Nanobody design against a Mesorhizobium histidine kinase

Target, a histidine kinase from an unclassified Mesorhizobium (possibly one domain of it): MFNLWERTAADALMLADTIRDLASMPIESEDDAESIGRALQNAAAAVSAKGATLIRLIDHPAMKRSVVPFGRRGVGEIS
Starting binder, a nanobody: DVQLQASGGGSVQAGGSLRLSCVASQNLSSQALMGWYRQVPGSQRERVALILRDKTNYAGSVEGRFTISRDNAKNSIYLQMNNLKPEDSAVYYCRAFDNGIYWGQGTQVTVSS

The two are predicted to dock like this:
Amino acid sequence: MFNLWERTAADALMLADTIRDLASMPIESEDDAESIGRALQNAAAAVSAKGATLIRLIDHPAMKRSVVPFGRRGVGEIS
Amino acid sequence: DVQLQASGGGSVQAGGSLRLSCVASQNLSSQALMGWYRQVPGSQRERVALILRDKTNYAGSVEGRFTISRDNAKNSIYLQMNNLKPEDSAVYYCRAFDNGIYWGQGTQVTVSS
């Protein structure tokens, strides 16, 4: 299965598609503007949360694999 | 937290119809964005239809054949799928944005030629 980064990025992509589709809906009234505007705000907050998740995953233990393969010692890799 | 339950999938011959339902466990705001997505094994999930109050948006491949609708009294959305084609076969998911992102369980739609 996809790792946590790939899942988070896929969710962000689906949200980006949703934002594009929301922006394409016709605005024919003040009610439309309010509804679409609030939906866009909610989608942007969800995207921001996905971005924060990607950043936090940098230090997640599942993402920190051995950086010194068998037979290679002393090679500094940022974990 | 909002829980979504999707149902109505099944097997049908090409040209046939199915109606999917998605029921929310709590009242959703009239500002909630609801929608249907689908996924074929080995592919990314794709948007099928969105509804925001009385406004709708459809993927080009389903426009004119599928209709999304909302019944606020029943906290439900529906997807009427007409003139089904084998390429419509997928697992269908409902999704809501209402102070959070919520997904329903998938329901399988299989269209035989």
């Amino acid at each position: 299965m996809f790792n946590l980064w790939e899942r988070t990025a896929a969710d962000a992509l689906m949200l980006a598609d949703t934002i594009r589709d929301l922006a394409s809906m016709p605005i024919e009234s003040e009610d439309d503007a309010e509804s679409i505007g609030r939906a866009l705000q909610n989608a942007a907050a969800a995207v921001s949360a996905k971005g924060a998740t990607l950043i936090r995953l940098i230090d997640h233990p599942a993402m920190k694999r051995s950086v010194v393969p068998f037979g290679r010692r002393g090679v500094g890799e940022i974990s | 937290d909002v829980q979504l339950q999707a149902s109505g999938g099944g097997s049908v011959q090409a040209g046939g119809s199915l109606r999917l339902s998605c029921v929310a466990s709590q009242n959703l705001s009239s500002q909630a964005l609801m929608g249907w997505y689908r996924q074929v094994p080995g592919s990314q999930r794709e948007r099928v239809a969105l509804i925001l109050r009385d406004k709708t948006n459809y993927a080009g491949s389903v426009e004119g054949r599928f209709t999304i609708s909302r019944d606020n009294a029943k906290n439900s959305i529906y997807l009427q799928m007409n003139n089904l084609k084998p390429e419509d076969s997928a697992v269908y998911y409902c999704r809501a944005f209402d102070n959070g992102i919520y997904w329903g369980q998938g329901t399988q739609v299989t269209v035989s030629s």

Binder residues were numbered sequentially along the chain shown, not by an antibody scheme. Structures and binding outcomes alike were computed, and would need experiments to confirm them.

The site lay on the target's helices and the loops joining them. It mixed a greasy strip (M14, L15, L22, M25, I36, A39, A43) with many acids (D17, D21, E28, D31, D32, E34). In the starting model, the binder's L33 sat against L22, L52 against S35, I36 and A39, and I101 against L15. Among its charged residues, R47 paired with D21, R53 with D31, and K55 with E28 and D32, while D54 lay close to D32, like charge to like.

1. Bearing the L52V/K55R/R95K edit, the binder was predicted to bind the target far more strongly than the start, and it became the incumbent. Binder R95 had only grazed M14 and L15; K95 formed a salt bridge with D21 and an H-bond to T18. R55 kept the salt bridges to E28 and D32 and also reached M25 and P26. V52 gave up A39 for M25. The whole pose shifted, so the gain can't be assigned to one edit, though the added pairing with D21 plausibly suited this acidic site.

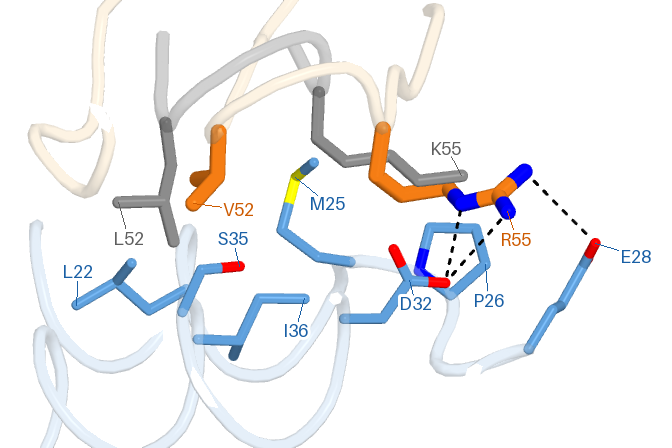
L52V and K55R in the binder, with target residues L22, M25, P26, E28, D32, S35 and I36; old side chains are gray, new ones orange and the target's blue. Each close-up shows one of several predicted models, with close polar atoms joined by dashes; the text follows the consensus of the predictions, so the two can differ.

2. What F97T/I101F/Y102N produced, where the target is concerned, was much weaker predicted binding, and the incumbent stayed. F97 had rested against L15, T18, N42 and A43, and I101 against M14 and L15, while Y102 had no steady contact. The edited binder could not be placed reliably, so its new contacts can't be read. Threonine is smaller than phenylalanine and not aromatic, which may have cost contact at 97, but the three edits were not separated.

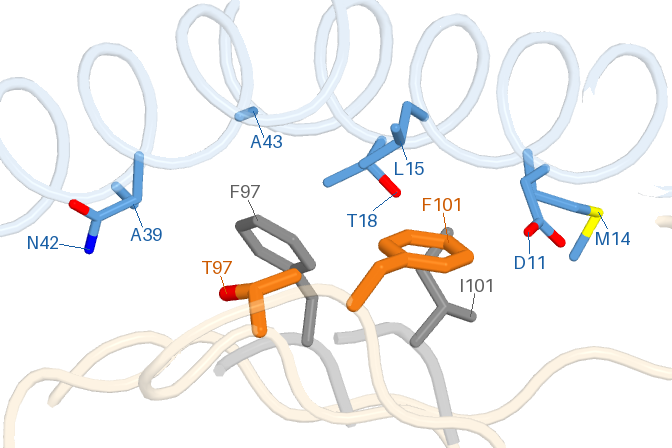
F97T and I101F in the binder, beside target residues D11, M14, L15, T18, A39, N42 and A43.

3. In the model, R53V/N99S/G100E rendered the binder far less sticky toward the target, so the incumbent stayed. The contacts hardly moved. R53 had touched D31 and S35 lightly, and V53 touched only S35; S99 kept a light touch on A46 but lost N42; position 100 had no steady contact before or after. V52 also lost I36. These small changes don't explain so large a predicted drop.

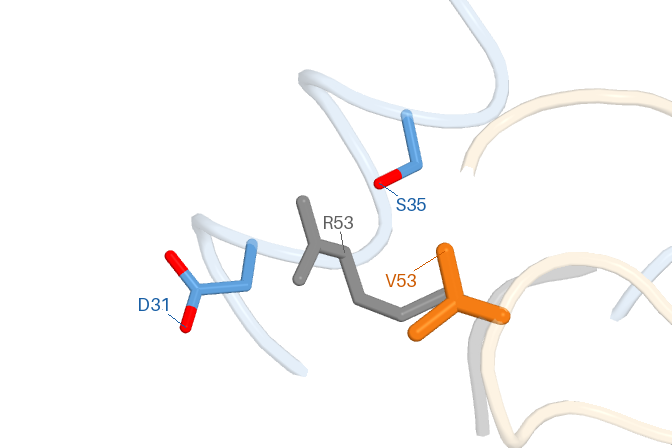
R53V in the binder, with target residues D31 and S35.

4. Quick pass on D54K/R55L: predicted to hurt binding badly, and the incumbent stayed. R55 had held salt bridges to E28 and D32 and lain against M25 and P26, with D54 close to D32. No trustworthy pose came back for the pair. Leucine carries no charge and cannot pair with those acids, a likely part of the loss, although D54K was never tested apart from it.

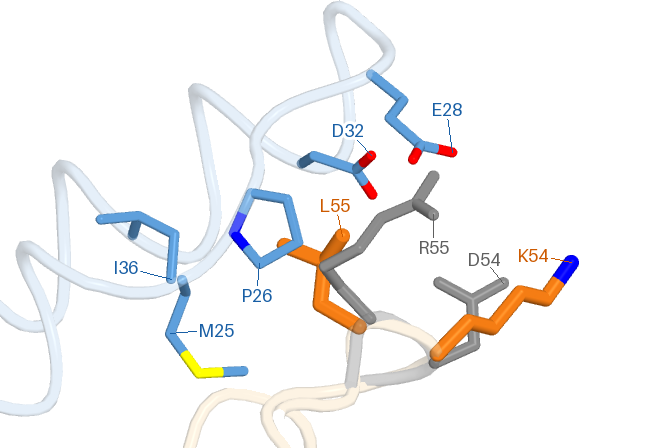
D54K and R55L in the binder, with target residues M25, P26, E28, D32 and I36.

5. Bearing the R53D/T56I edit, the binder was predicted to bind the target far less strongly, and the incumbent stayed. D53 gained an H-bond to S35, while I56 touched M25 and P26 as lightly as T56 had. Elsewhere, R47 lost its salt bridge with D21, and R55 drew away from M25 and P26. Placing a negative charge near D31 was probably unfavorable, though T56I came along with it.

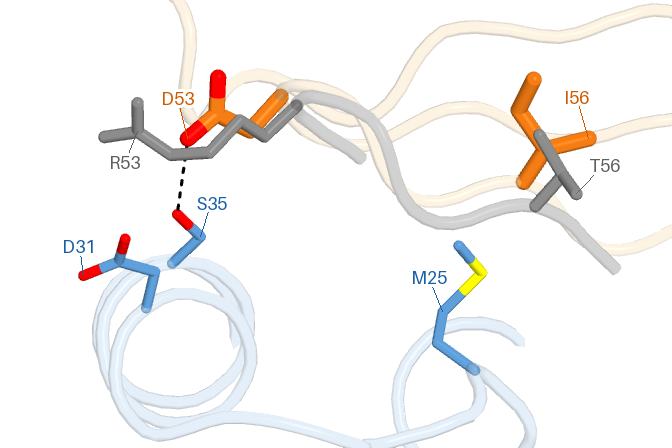
R53D and T56I in the binder, with target residues M25, D31 and S35.

6. What L33M/V52G produced, where the target is concerned, was much weaker predicted binding; the incumbent stayed. L33 had sat against L22, and V52 against M25, S35 and I36. The edited complex had no dependable pose. Glycine has no side chain to fill the space V52 had occupied, which may have mattered, but the share owed to L33M is unknown.

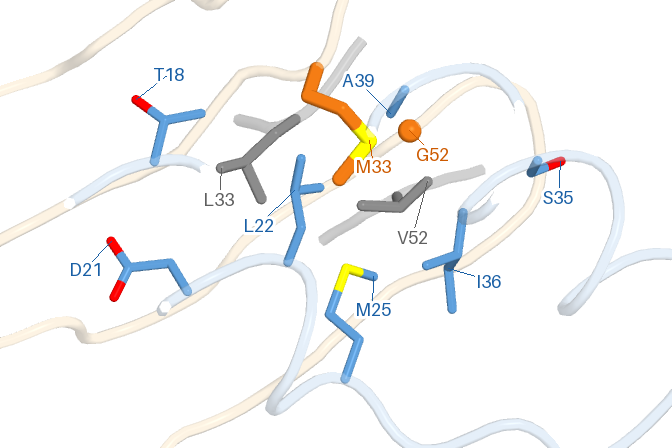
L33M and V52G in the binder, with target residues T18, D21, L22, M25, S35, I36 and A39.

7. In the model, L50G/I51L/F97I rendered the binder far less sticky toward the target, and the incumbent stayed. L50 had covered D21 and M25; G50 touched nothing steadily, and L51 lost the light touch I51 had on M25. I97 kept T18 and picked up L22, but let go of L15, N42 and A43. The pose shifted, and R47 gained H-bonds to the backbone of D21 and S24. The lost side chain at 50 is one plausible cause among three edits.

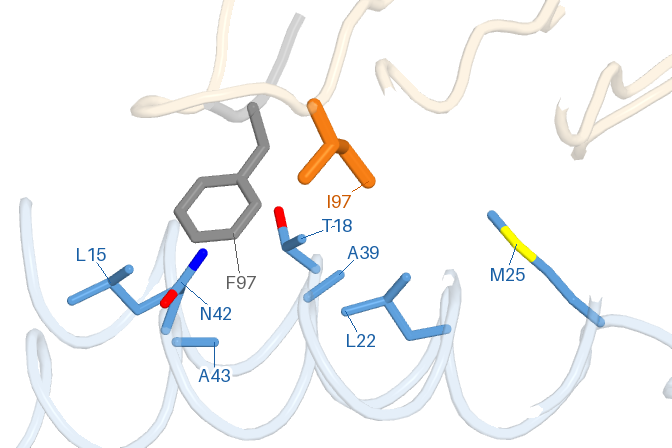
F97I in the binder, with target residues L15, T18, L22, M25, A39, N42 and A43.

8. Quick pass on Q31S/I101V: predicted to help binding, a plain gain, and this design became the incumbent. Both new side chains kept the old neighbors, S31 against S35 and V101 against M14 and L15. N57 gained contact with P26, while R47 lost its salt bridge with D21. The contacts don't account for the improvement; they show only that smaller side chains were tolerated at both positions.

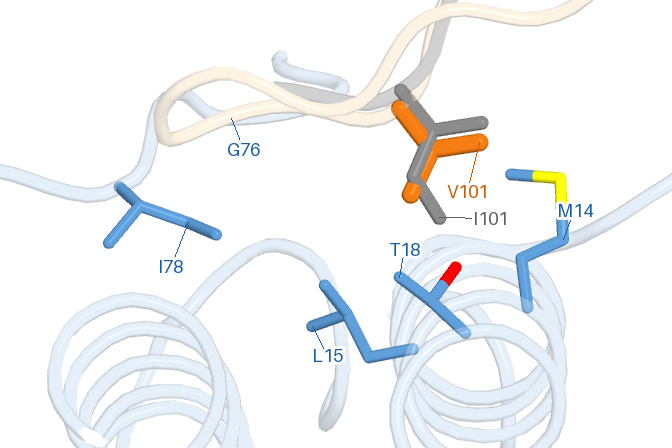
I101V in the binder, with target residues M14, L15, T18, G76 and I78.

9. Bearing the R55W/V101F edit, the binder was predicted to bind the target far less strongly, so the incumbent stayed. R55 had paired with E28 and D32, and V101 had nestled against M14 and L15. The model could not settle on a pose for the new pair. Tryptophan is large but uncharged, so it could not replace the salt bridges, a probable cost that can't be separated from V101F.

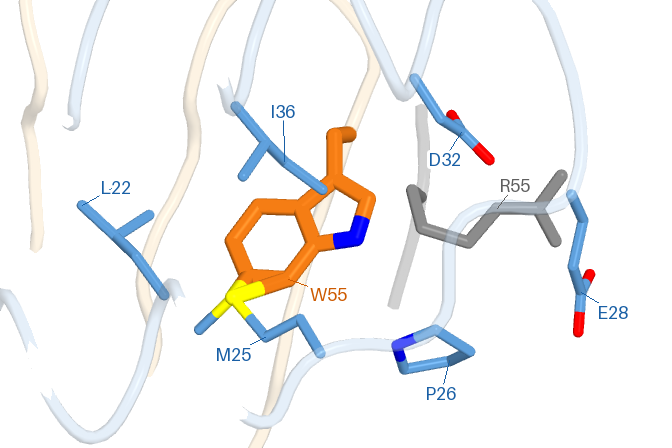
R55W in the binder, with target residues L22, M25, P26, E28, D32 and I36.

10. What L33I/L50F/K95N produced, where the target is concerned, was much weaker predicted binding, and the incumbent stayed. I33 and F50 actually touched more of the target than the leucines had, I33 adding T18 and A39, and F50 adding T18 and L22. N95, however, had no steady contact where K95 had held D21 and T18. The pose shifted too. Asparagine is neutral and cannot form the salt bridge, which may outweigh the added greasy contact.

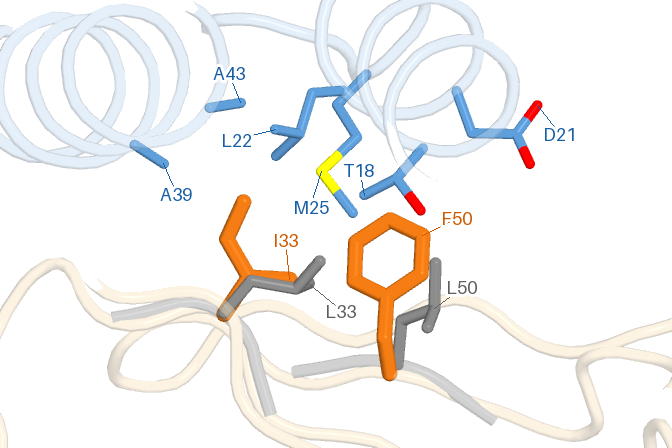
L33I and L50F, with the old binder laid onto the new pose, and target residues T18, D21, L22, M25, A39 and A43.

11. In the model, V52I/R53K/K95R rendered the binder less sticky toward the target, a plain loss, and the incumbent stayed. The charges were preserved: K53 still paired with D31, and R95 with D21, R95 also adding an H-bond to the backbone of M14. I52 kept S35 and I36 but lost M25, and S31 lost S35. R47 even regained its salt bridge with D21. The contacts give no clear reason for the loss.

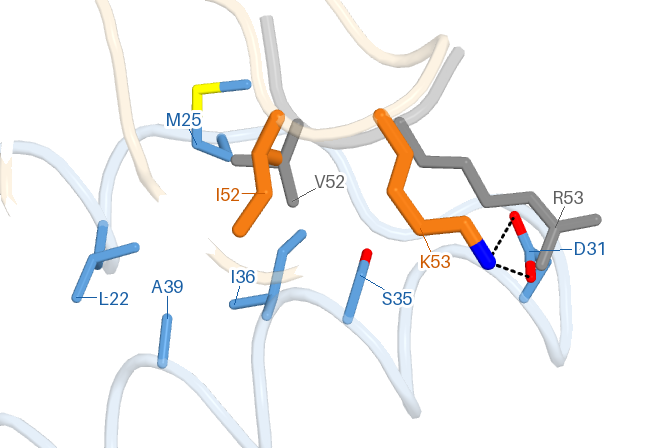
V52I and R53K in the binder, with target residues L22, M25, D31, S35, I36 and A39.

12. Quick pass on L33S/V52L: predicted to hurt binding badly, leaving the incumbent in place. S33 only brushed L22, and L52 held I36 alone, having lost M25 and S35. R53 lost its salt bridge with D31, and N57 its contact with M25, while R47 paired with D21 again. Serine is small and polar, probably a poor partner for greasy L22, though V52L shared in the result.

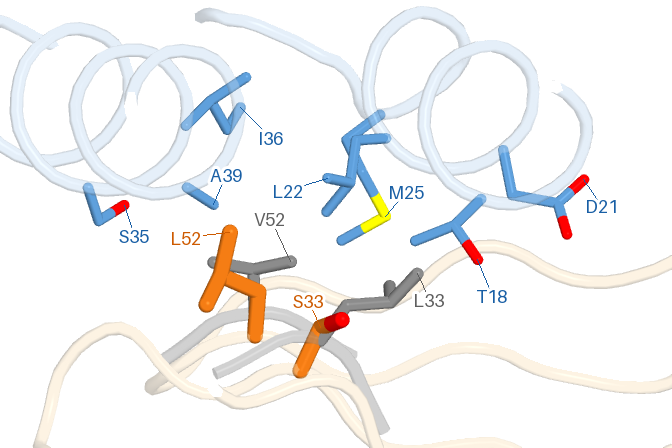
L33S and V52L in the binder, with target residues T18, D21, L22, M25, S35, I36 and A39.

13. Bearing the S31N/L50I edit, the binder was predicted to bind the target with about the same strength, and the incumbent was kept. N31 stayed on S35 and added R38; I50 covered the same D21 and M25 as L50. R47 paired with D21, but N57 lost M25. Isoleucine is about as large and greasy as leucine, which fits the unchanged prediction.

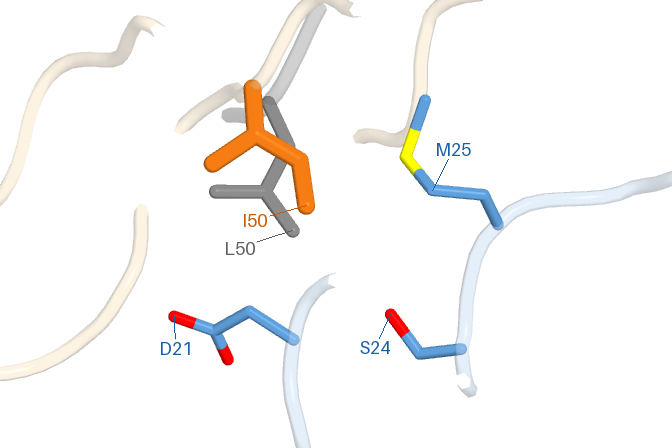
L50I in the binder, with target residues D21, S24 and M25.

14. What F97I/V101L produced, where the target is concerned, was much weaker predicted binding; the incumbent stayed. I97 kept every neighbor of F97: L15, T18, N42 and A43. L101 held L15 but exchanged M14 for D11. The pose shifted, with Y37 losing its H-bond to D21, R47 its H-bond to S24, and R55 its contact with M25. Losing the aromatic ring at 97 may have contributed, but V101L confounds that reading.

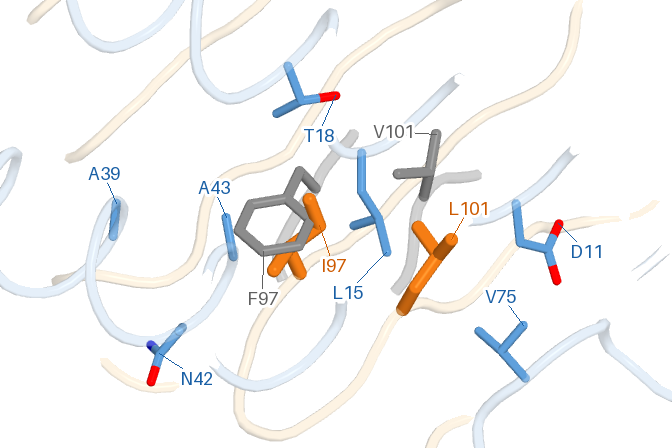
F97I and V101L in the binder, with target residues D11, L15, T18, A39, N42, A43 and V75.

15. In the model, L50K/R55K rendered the binder less sticky toward the target, again a plain loss, and the incumbent stayed. K50 still lay on D21 and M25 and gained H-bonds to S24 and to the backbone of D21. K55 kept both salt bridges, to E28 and D32. R53 gained a salt bridge with E34, while N57 lost its H-bond to the backbone of S24. The extra polar contacts did not bring stronger predicted binding, and nothing in them explains why.

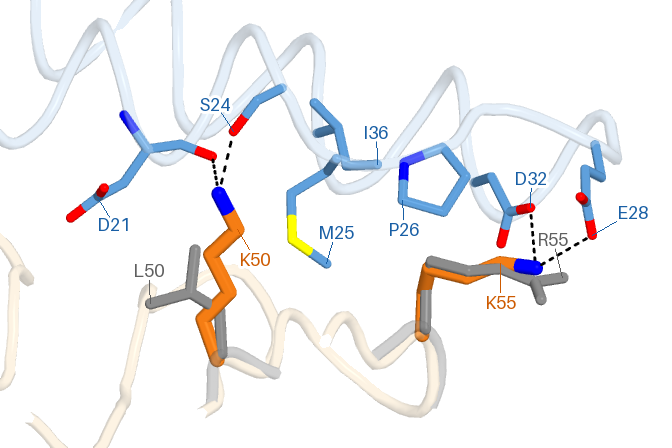
L50K and R55K in the binder, with target residues D21, S24, M25, P26, E28, D32 and I36.

16. Quick pass on L50D/R55S: predicted to hurt binding badly, with the incumbent unchanged. L50 had covered D21 and M25, and R55 had paired with E28 and D32. No reliable arrangement emerged for the edited binder. Together the edits added a negative charge and removed a positive one beside an acidic surface, a likely mismatch, though neither was tried alone.

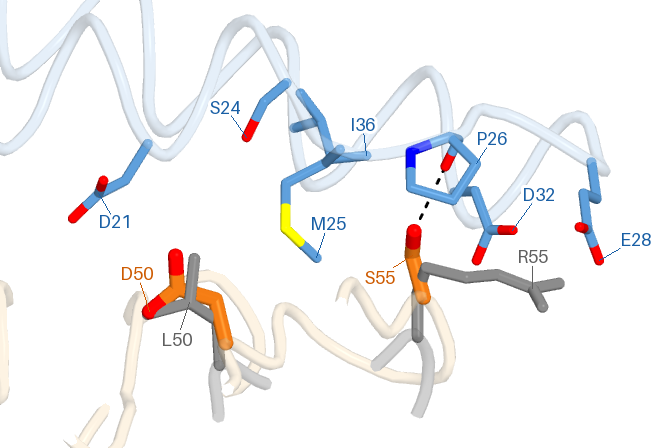
L50D and R55S in the binder, with target residues D21, S24, M25, P26, E28, D32 and I36.

17. Bearing the D54S/G100A edit, the binder was predicted to bind the target more strongly, a plain gain, and it became the incumbent. D54 had no steady contact; S54 lightly touched D31. A100 reached E77, which G100 had not. R53 added a salt bridge with E34, and N57 an H-bond to S24. Removing a negative charge near the target's acids may have helped, but G100A could equally have contributed.

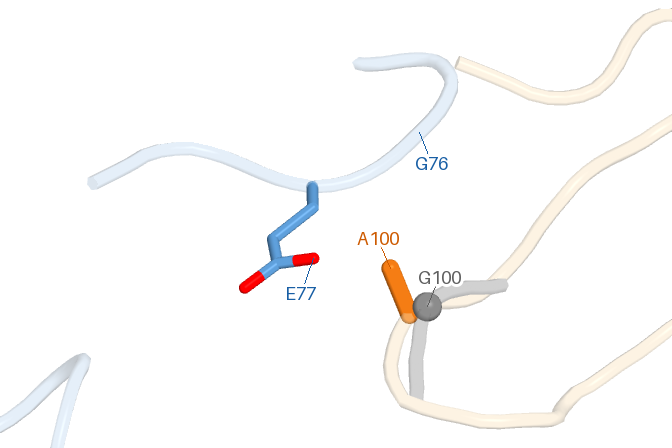
G100A in the binder, with target residues G76 and E77.

18. What S30Y/R53G produced, where the target is concerned, was essentially unaltered predicted binding, and the incumbent was kept. Y30 made an H-bond to D31 and lay against D31 and S35, where S30 had touched nothing steadily. G53 gave up the salt bridges of R53 to D31 and E34, along with its closeness to the like-charged R38. S54 gained an H-bond to D31. The new tyrosine contacts may have offset the lost charge pairs.

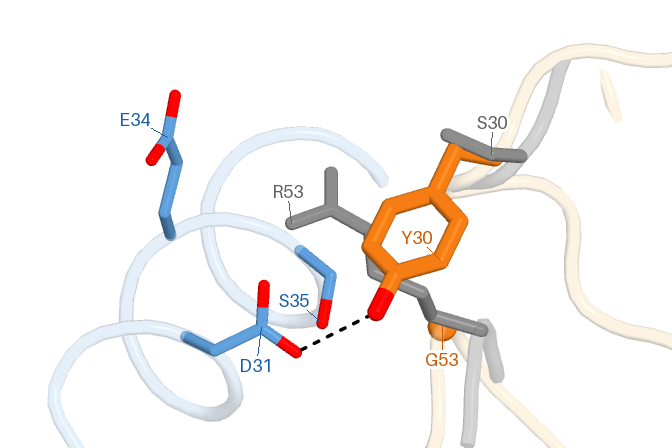
S30Y and R53G in the binder, with target residues D31, E34 and S35.

The best design overall was therefore the one with D54S/G100A added to the earlier L52V/K55R/R95K and Q31S/I101V. It was predicted to bind far more strongly than the start, through a confidently modelled interface.

Final binder: DVQLQASGGGSVQAGGSLRLSCVASQNLSSSALMGWYRQVPGSQRERVALIVRSRTNYAGSVEGRFTISRDNAKNSIYLQMNNLKPEDSAVYYCKAFDNAVYWGQGTQVTVSS

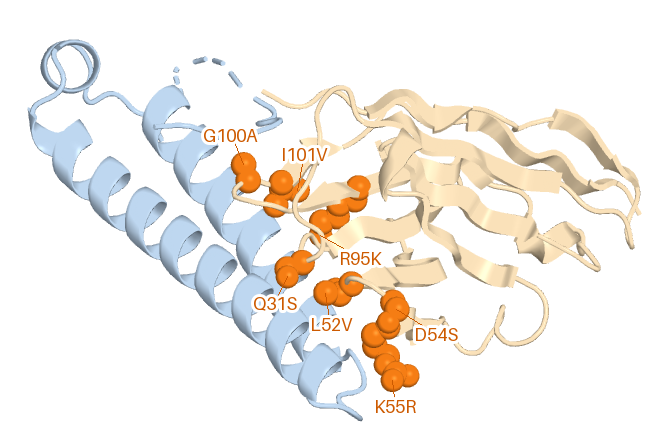
The whole final complex, with the target in pale blue, the binder in pale orange and the side chains changed from the start as orange spheres.

What this target wants from a binder, as far as the predictions go, is positive charge over its acids and well-fitted greasy side chains between them. Most edits came in groups, so these lessons are leanings rather than proofs.

The predictions favor a long, positive side chain at 55, facing E28 and D32. Arginine served best; lysine kept the salt bridges but came with a loss alongside L50K, and leucine, tryptophan and serine all appeared in much weaker designs. At 95, lysine paired with D21 and bonded to T18. Arginine did the same in a somewhat weaker design, while asparagine lost both contacts.

Position 50 favors leucine or isoleucine over D21 and M25; glycine, phenylalanine, lysine and aspartate all came with losses. Leucine at 33, against L22, was never bettered by methionine, isoleucine or serine. Valine at 52 suits M25, S35 and I36, and designs with glycine, isoleucine or leucine in its place fell behind. Phenylalanine at 97 looks worth keeping, since threonine and isoleucine both came with large drops. At 101, valine is favored beside M14 and L15, and phenylalanine or a switch to leucine is best avoided.

Other positions look more forgiving. Serine and asparagine seemed interchangeable at 31. Arginine at 53 can reach D31 and E34, yet glycine was tolerated when tyrosine stood at 30; aspartate there is a poor bet. Small, uncharged residues at 54 and 100 accompanied a gain. Above all, the predictions advise against adding negative charge to the binder's face, and against counting contacts as proof of strength: several designs gained contacts and were still predicted to bind less well.